Side-chain substitutions in a minibinder against Bartonella quintana ribonuclease H

A helical tyrosine, flanked by asparagines on one side and tryptophans on the other, marked the site addressed on ribonuclease H from Bartonella quintana, an enzyme that cleaves the RNA strand of RNA–DNA hybrids. All structures and binding effects described here were computed, not measured.

The target sequence was: MLNQQKVVEIYTDGACSGNPGVGGWGAILRWNGHERELYSGEVQTTNNRMELMAAICALKVLKEACSVDLYTDSVYVRNGISLWLERWKMNNWRTTSKKTVKNIELWKALEDVCSLHTIRWHWVKGHAGHPDNERADALARKAITEYRKNGYFSA

The 69-residue starting minibinder was: QARDLSLRELRRELKERIRRGEITSANEAVRFVMENAPGQIEEGLRELVRLGIISEEDMEDYLDMYREQ

A model of the two together, with the target as the first chain:
Amino acid sequence: MLNQQKVVEIYTDGACSGNPGVGGWGAILRWNGHERELYSGEVQTTNNRMELMAAICALKVLKEACSVDLYTDSVYVRNGISLWLERWKMNNWRTTSKKTVKNIELWKALEDVCSLHTIRWHWVKGHAGHPDNERADALARKAITEYRKNGYFSA
Amino acid sequence: QARDLSLRELRRELKERIRRGEITSANEAVRFVMENAPGQIEEGLRELVRLGIISEEDMEDYLDMYREQ
């Protein structure tokens, strides 16, 4: 019995200029010899928000349930997915110090889109030797550059 | 290779690697701090904020995670 799901590779990255500042995210989706580049950003954001947005928006583009290989070098996404998400849910989205977990709506959105697919996460250690993550980084930075030139995010 | 750089060594290494283009993103900088200065994570993240590489909000995200049991 063969799995009929489409297999998609996704490469994501986020970037932010300053503290806080204009941020961008980039993603590359690849399947069956086809490729799609996505990028956009936000006017006042953080690196961690852009890393989450890259994954969320890339997965949202998929029109049907897919088998996804998702590549990110985000320590924030890795730790959230691997270590903290279940604990946050069990503790009503609060930290041990009683603070509300930051970026709750993005974490919930990520969980929702992930539930539609079969996701294999690949935690890459930087962009060296990972040319598609270098490309995703370039897309994230392109979003910022275009915003600074044009005053809006065009993608 | 387990390293635990002192804060002074970490600051020097960060500046040099950034200058040489070996650290070019917030993710690379954060990973460098966590992998090479595990005894200095809080002060290392504060250094990244001072350098403008991550925001205070990004730093608080990481610190909240690392202070949780």

In the starting model, the binder's fourth helix lay across that tyrosine, Tyr76, running from the target's Thr46 and Asn48 to its Trp84 and Thr96. The binder's second helix covered the target's Asp73, Ser74 and Val75. Each design was made from, and compared with, the best one so far, termed the baseline.

Predicted affinity for the target was reduced after A26L. The binder's Ala26, in the second helix, had only grazed the target's Asn47, and the leucine variant could not be placed reliably on the target. A large branched side chain may have lacked room so near this loop. Alanine was retained.

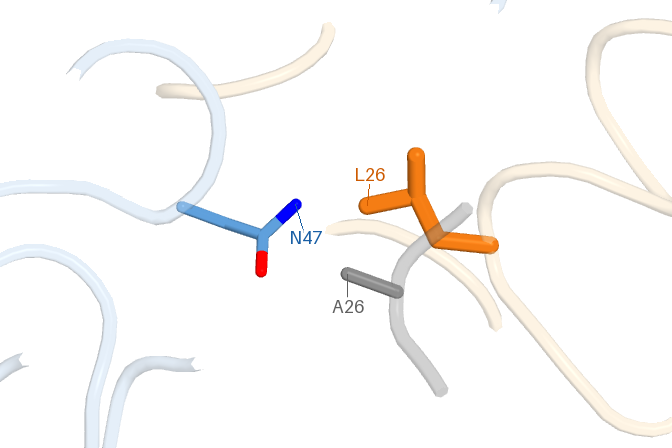
A26L beside the target's Asn47, with the old side chain in gray, the new one in orange and the target in blue. The close-ups each come from a single predicted structure, whose polar contacts are dashed; only those that persist from model to model count as bonds in the text.

After E68Q, the binder was predicted to bind about as before. Its Glu68 had rested against the target's Trp84, Thr95 and Thr96 and hydrogen-bonded to Thr96. Glutamine kept the packing on Trp84 and Thr95, bonded to Thr96 through its own backbone and gained a hydrogen bond to the target's Trp88. Elsewhere, the binder's Glu60 lost its salt bridge to the target's Lys102. A charge at position 68 appeared dispensable, and the baseline stood.

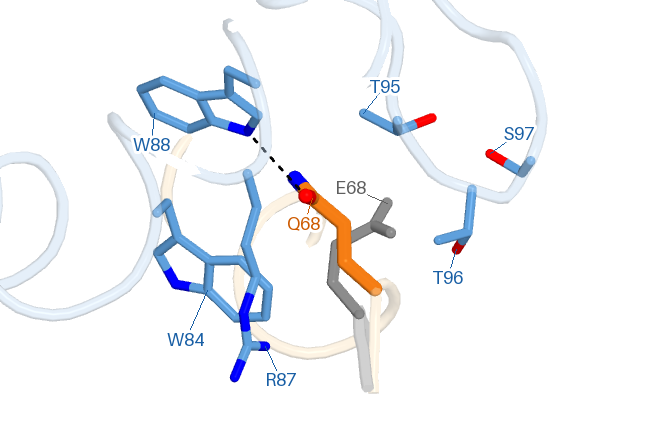
E68Q among the target's Trp84, Trp88, Thr95 and Thr96.

Modelled engagement of the target by the D61W variant waned. The binder's Asp61 had hydrogen-bonded to the target's Asn48 while lying against Tyr76 and Lys102. No dependable arrangement emerged with tryptophan, probably because a bulky indole could not replace a small carboxylate in these polar surroundings. The substitution was discarded.

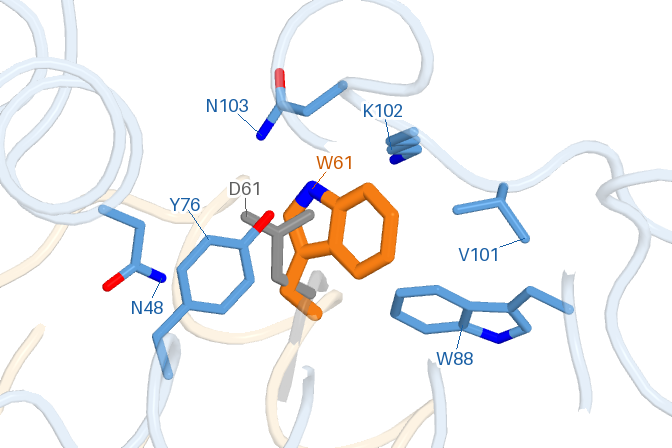
D61W with the target's Asn48, Tyr76, Lys102 and Asn103.

Following E28H, the complex was computed to be about equally stable. The binder's Glu28 had leaned on the target's Gly126, whereas histidine made no lasting contact, and the binder's neighbouring Asn27 gained a hydrogen bond to the target's Asn47. The contact with glycine seemed to contribute little, and the baseline was unchanged.

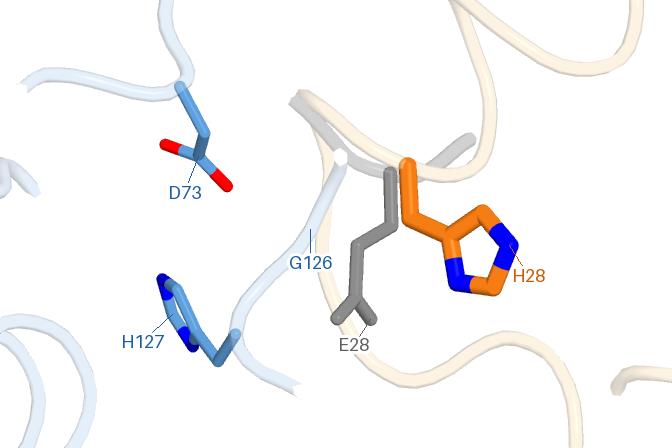
E28H near the target's Asp73, Gly126 and His127.

The pair N27Y and M65T was a large predicted loss for binding. The binder's Asn27 had hydrogen-bonded to the target's Glu51 and Asp73, while its Met65 had nestled against the target's Tyr76, Asn79, Trp84 and Trp88. The variant had no well-defined position on the target. Tyrosine may have crowded the acidic site, and threonine may have been too short for the aromatic patch, but their effects could not be separated. Neither was kept.

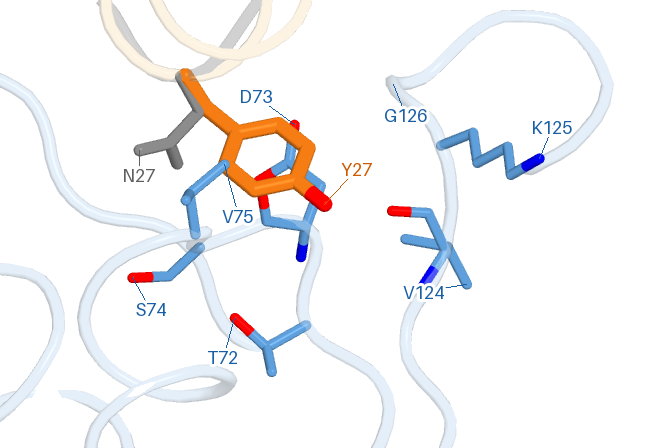
N27Y laid onto the earlier design's pose, near the target's Asp73, Ser74, Val75 and Lys125.

With A26P and D64P together, binding was expected to increase relative to the baseline. The binder's Pro26 made no persistent contact where alanine had brushed the target's Asn47. Its Asp64 had packed against the target's Thr95 and formed a salt bridge with Lys99, whereas Pro64 only skimmed Thr95. The binder's Tyr62 exchanged its contacts with the target's Asn48 for packing on Trp84, and its Glu60 lost the salt bridge to the target's Lys102. These changes, mostly losses, did not explain the improvement. Both prolines entered the baseline.

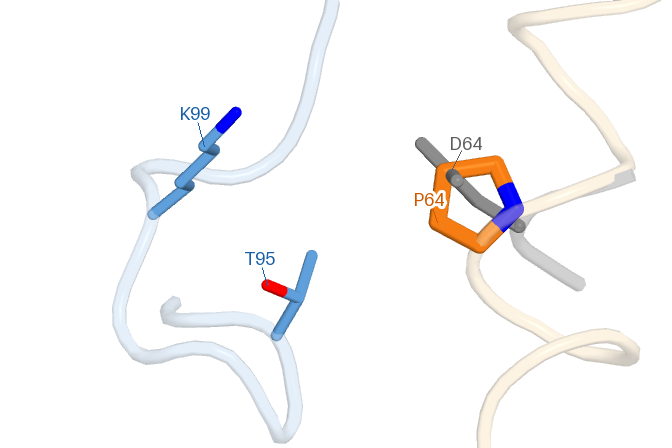
D64P beside the target's Thr95 and Lys99.

Predicted affinity improved after E57Q and Y62H. The binder's Gln57 stayed against the target's Thr46 but lacked the backbone hydrogen bond that Glu57 had made to Lys102. In the baseline, the binder's Tyr62 had bonded to the backbone of the target's Tyr76 and touched Tyr76 and Trp84; histidine lay against Val75 and Tyr76 instead. The binder's Asn27 and Asp58 gained hydrogen bonds to the target's Asn47 and Asn48, respectively, while its Asp61 lost a salt bridge to the target's Lys102. Closer seating against the asparagines may have helped, though neither substitution could be credited alone. Both were carried forward.

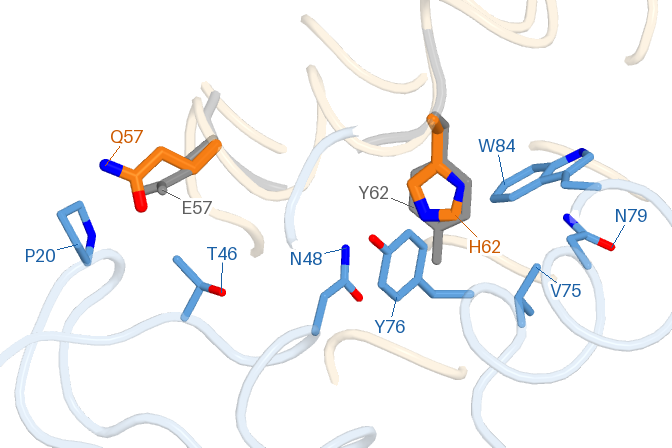
Y62H and E57Q with the target's Thr46, Asn48, Val75, Tyr76 and Trp84.

After S55A, the binder was predicted to bind more tightly. Its Ser55, in the loop before the fourth helix, had contacted only the target's Asn19, by packing and a backbone hydrogen bond. Alanine fitted against the target's Asn19, Pro20 and Thr46. A methyl group plausibly suited this niche better than a hydroxyl, which is costly to withdraw from water without a partner. This design became the baseline.

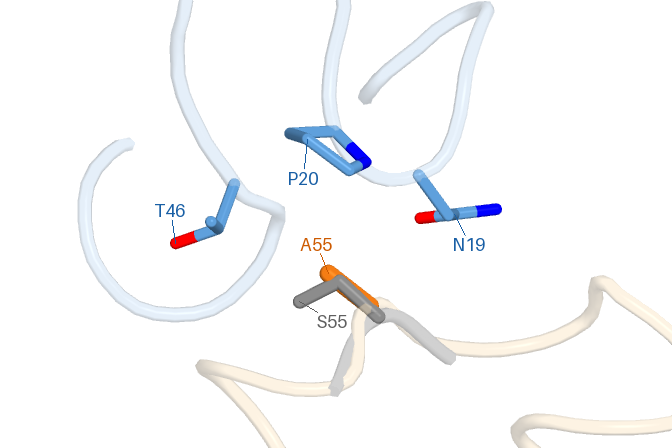
S55A beside the target's Asn19, Pro20 and Thr46.

Computed engagement of the target by the E60R variant waned sharply. The binder's Glu60 had made only glancing contact with the target's Lys102, yet the arginine variant yielded no trustworthy complex. So light a contact did not account for the size of the loss, although reversing the charge near a lysine may have turned attraction into repulsion. Glutamate was retained.

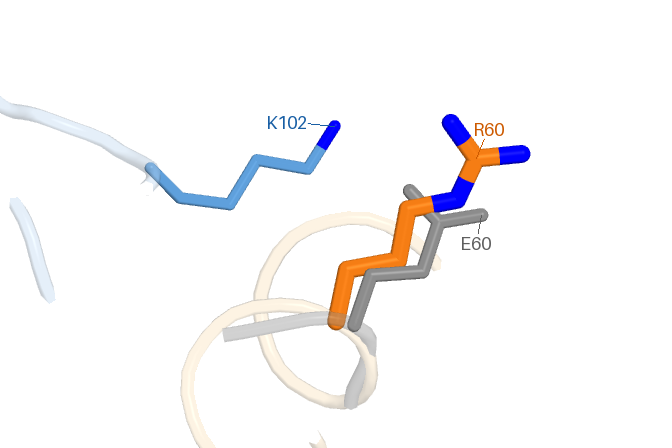
E60R laid onto the earlier design's pose, beside the target's Lys102.

Following D61Y, the modelled complex was far less stable. In this baseline, the binder's Asp61 hydrogen-bonded to the target's Asn48 and Asn103 and lay against Tyr76. The tyrosine variant could not be positioned with any certainty and was dropped. Its hydroxyl, at the far end of a ring, was probably unable to take the carboxylate's place between the asparagines.

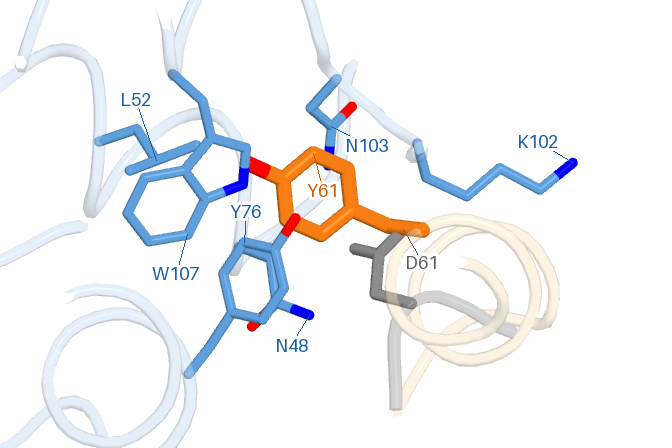
D61Y laid onto the earlier design's pose, among the target's Asn48, Tyr76, Asn103 and Trp107.

D61N was a large predicted loss for binding and was also rejected. Asparagine nearly matches aspartate in size, yet no reliable complex remained to show the bonds to the target's Asn48 and Asn103. Bulk alone therefore could not explain the sensitivity of binder position 61. The site seemed to need the carboxylate itself, as a hydrogen-bond acceptor and perhaps as a negative charge near the target's Lys102.

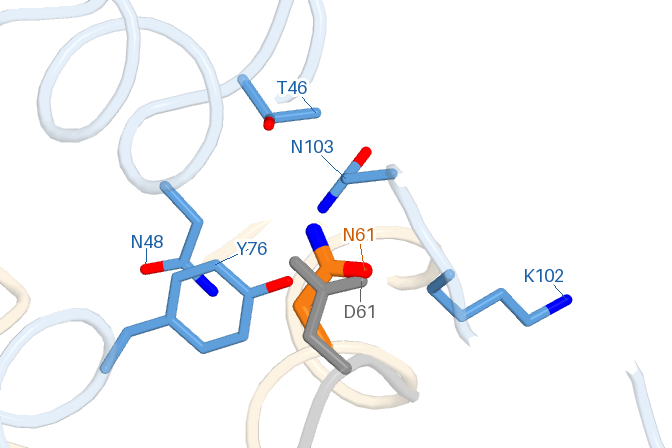
D61N laid onto the earlier design's pose, near the target's Asn48, Lys102 and Asn103.

When D61W was made again in the newer baseline, binding was expected to decrease greatly. The binder gave up the aspartate that linked the target's Asn48 and Asn103, and once more found no settled orientation. The intervening substitutions had evidently not made an indole acceptable, and aspartate stayed.

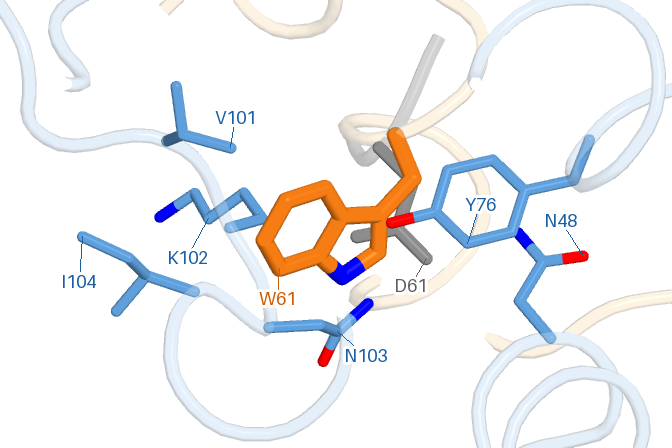
D61W laid onto the earlier design's pose, among the target's Asn48, Tyr76, Val101 and Asn103.

Predicted affinity was greatly reduced after A55Q and D58S. The binder's Ala55 had occupied the niche formed by the target's Asn19, Pro20 and Thr46, and its Asp58 had hydrogen-bonded to the target's Thr46 and to both side chain and backbone of Asn48. The variant's placement was uncertain. Glutamine may have overfilled the niche, or serine may have fallen short of the aspartate's partners; the design did not distinguish these possibilities. Both substitutions were set aside.

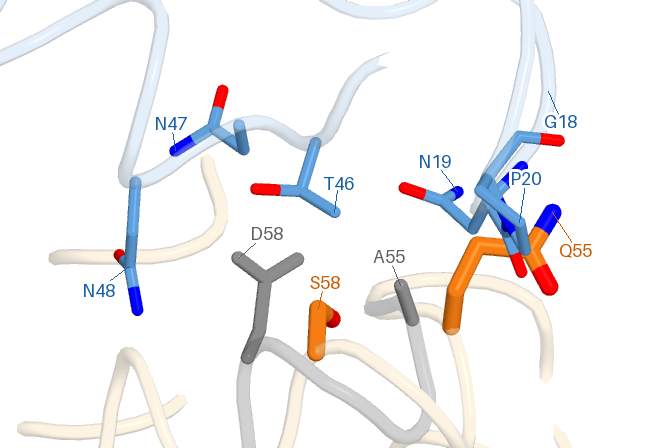
A55Q and D58S laid onto the earlier design's pose, with the target's Asn19, Pro20, Thr46 and Asn48.

After P64Q, the binder was expected to bind more tightly. Its Pro64 had touched only the target's Thr95. Glutamine kept that contact, reached the target's Val101 and Lys102, and hydrogen-bonded to the backbone of Thr100 and Lys102. The binder's adjacent Met65 also gained packing against the target's Tyr76, Asn79 and Gly80. A long amide side chain suits exposed loop backbone, and removing proline may also have made the fourth helix more regular. Gln64 joined the baseline.

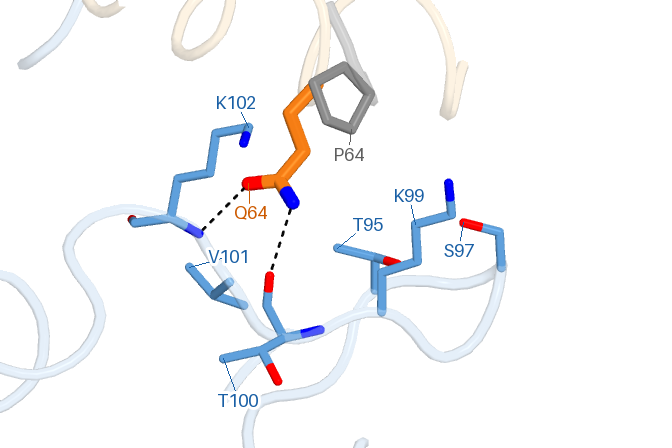
P64Q with the target's Thr95, Thr100, Val101 and Lys102.

Predicted engagement of the target by the N27T variant waned. The binder's Asn27 had hydrogen-bonded to the target's Asn47, Glu51 and Asp73. Threonine preserved the bonds to Asn47 and Glu51, and the packing against the target's Asp73 and Ser74, but lost the bond to Asp73. Its shorter side chain apparently could not span both acids as the amide did, and asparagine was kept.

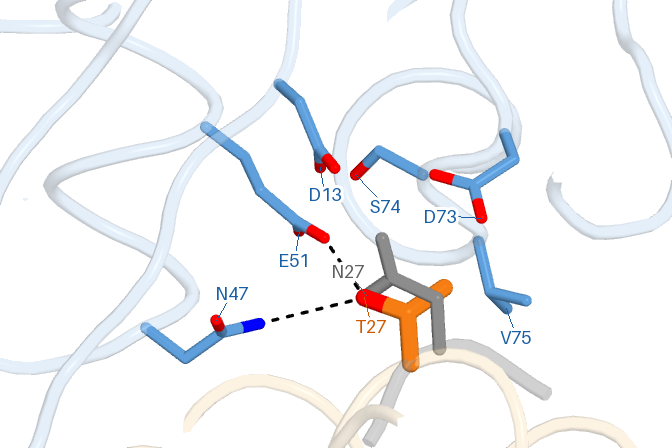
N27T among the target's Asn47, Glu51, Asp73 and Ser74.

Following M34E and I53V, the computed complex was about equally stable. Binder position 34 traded packing on the target's Val75 for a salt bridge with Arg78, while valine at loop position 53, like isoleucine, scarcely reached the target's Asn19. The target's Asn47 lost a hydrogen bond with the binder's Asn27 and gained one, through its backbone, with the binder's Asp58. These exchanges may have cancelled out, and neither substitution was adopted.

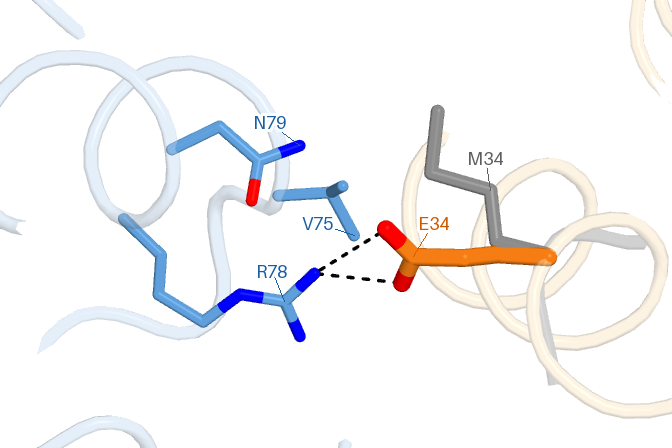
M34E near the target's Val75, Arg78 and Asn79.

E47L was predicted to be roughly binding-neutral. Neither glutamate nor leucine at this position in the binder's third helix maintained contact with the target, which probably explained the indifference. The binder's Asp58 gained a hydrogen bond to the backbone of the target's Asn47 without evident benefit, and the baseline stood.

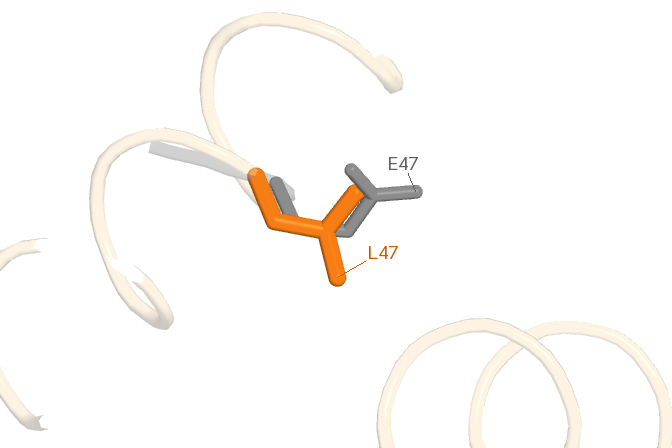
E47L in the binder, with no target residue close enough to be drawn.

The best design overall was the one produced by P64Q. It differed from the start by A26P, S55A, E57Q, Y62H and D64Q, had a confidently modelled interface, and was predicted to bind far better than the starting minibinder.

Its sequence was: QARDLSLRELRRELKERIRRGEITSPNEAVRFVMENAPGQIEEGLRELVRLGIIAEQDMEDHLQMYREQ

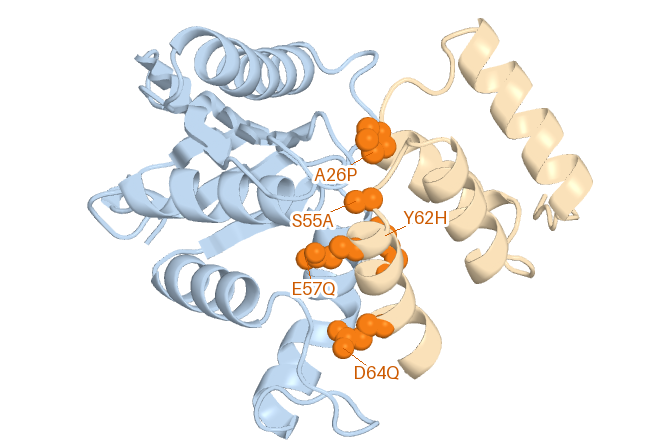
The whole final complex, with the target in pale blue, the binder in pale orange and the side chains that differ from the start as orange spheres.

The predictions favored a binder anchored by short polar side chains. The clearest requirement was aspartate at binder position 61, between the target's Asn48 and Asn103, followed by asparagine at 27, spanning the target's Glu51 and Asp73. They also favored a small alanine at 55 beside the target's Asn19, and glutamine at 64 to reach the backbone of the target's Thr100 and Lys102. The binder's Asp58, against the target's Thr46 and Asn48, and its flexible, nonpolar Met65, on the aromatic patch, appeared to carry the interface as well. Both were changed only in paired substitutions, a caveat that also applied to the benefit of the binder's Pro26, Gln57 and His62.

Binder positions 28, 34, 47, 53 and 68 tolerated the replacements tried, without predicted gain. The changes to avoid were an aromatic ring or even a neutral amide at 61, arginine at 60 near the target's Lys102, leucine at 26, threonine at 27, and the pairs N27Y with M65T and A55Q with D58S.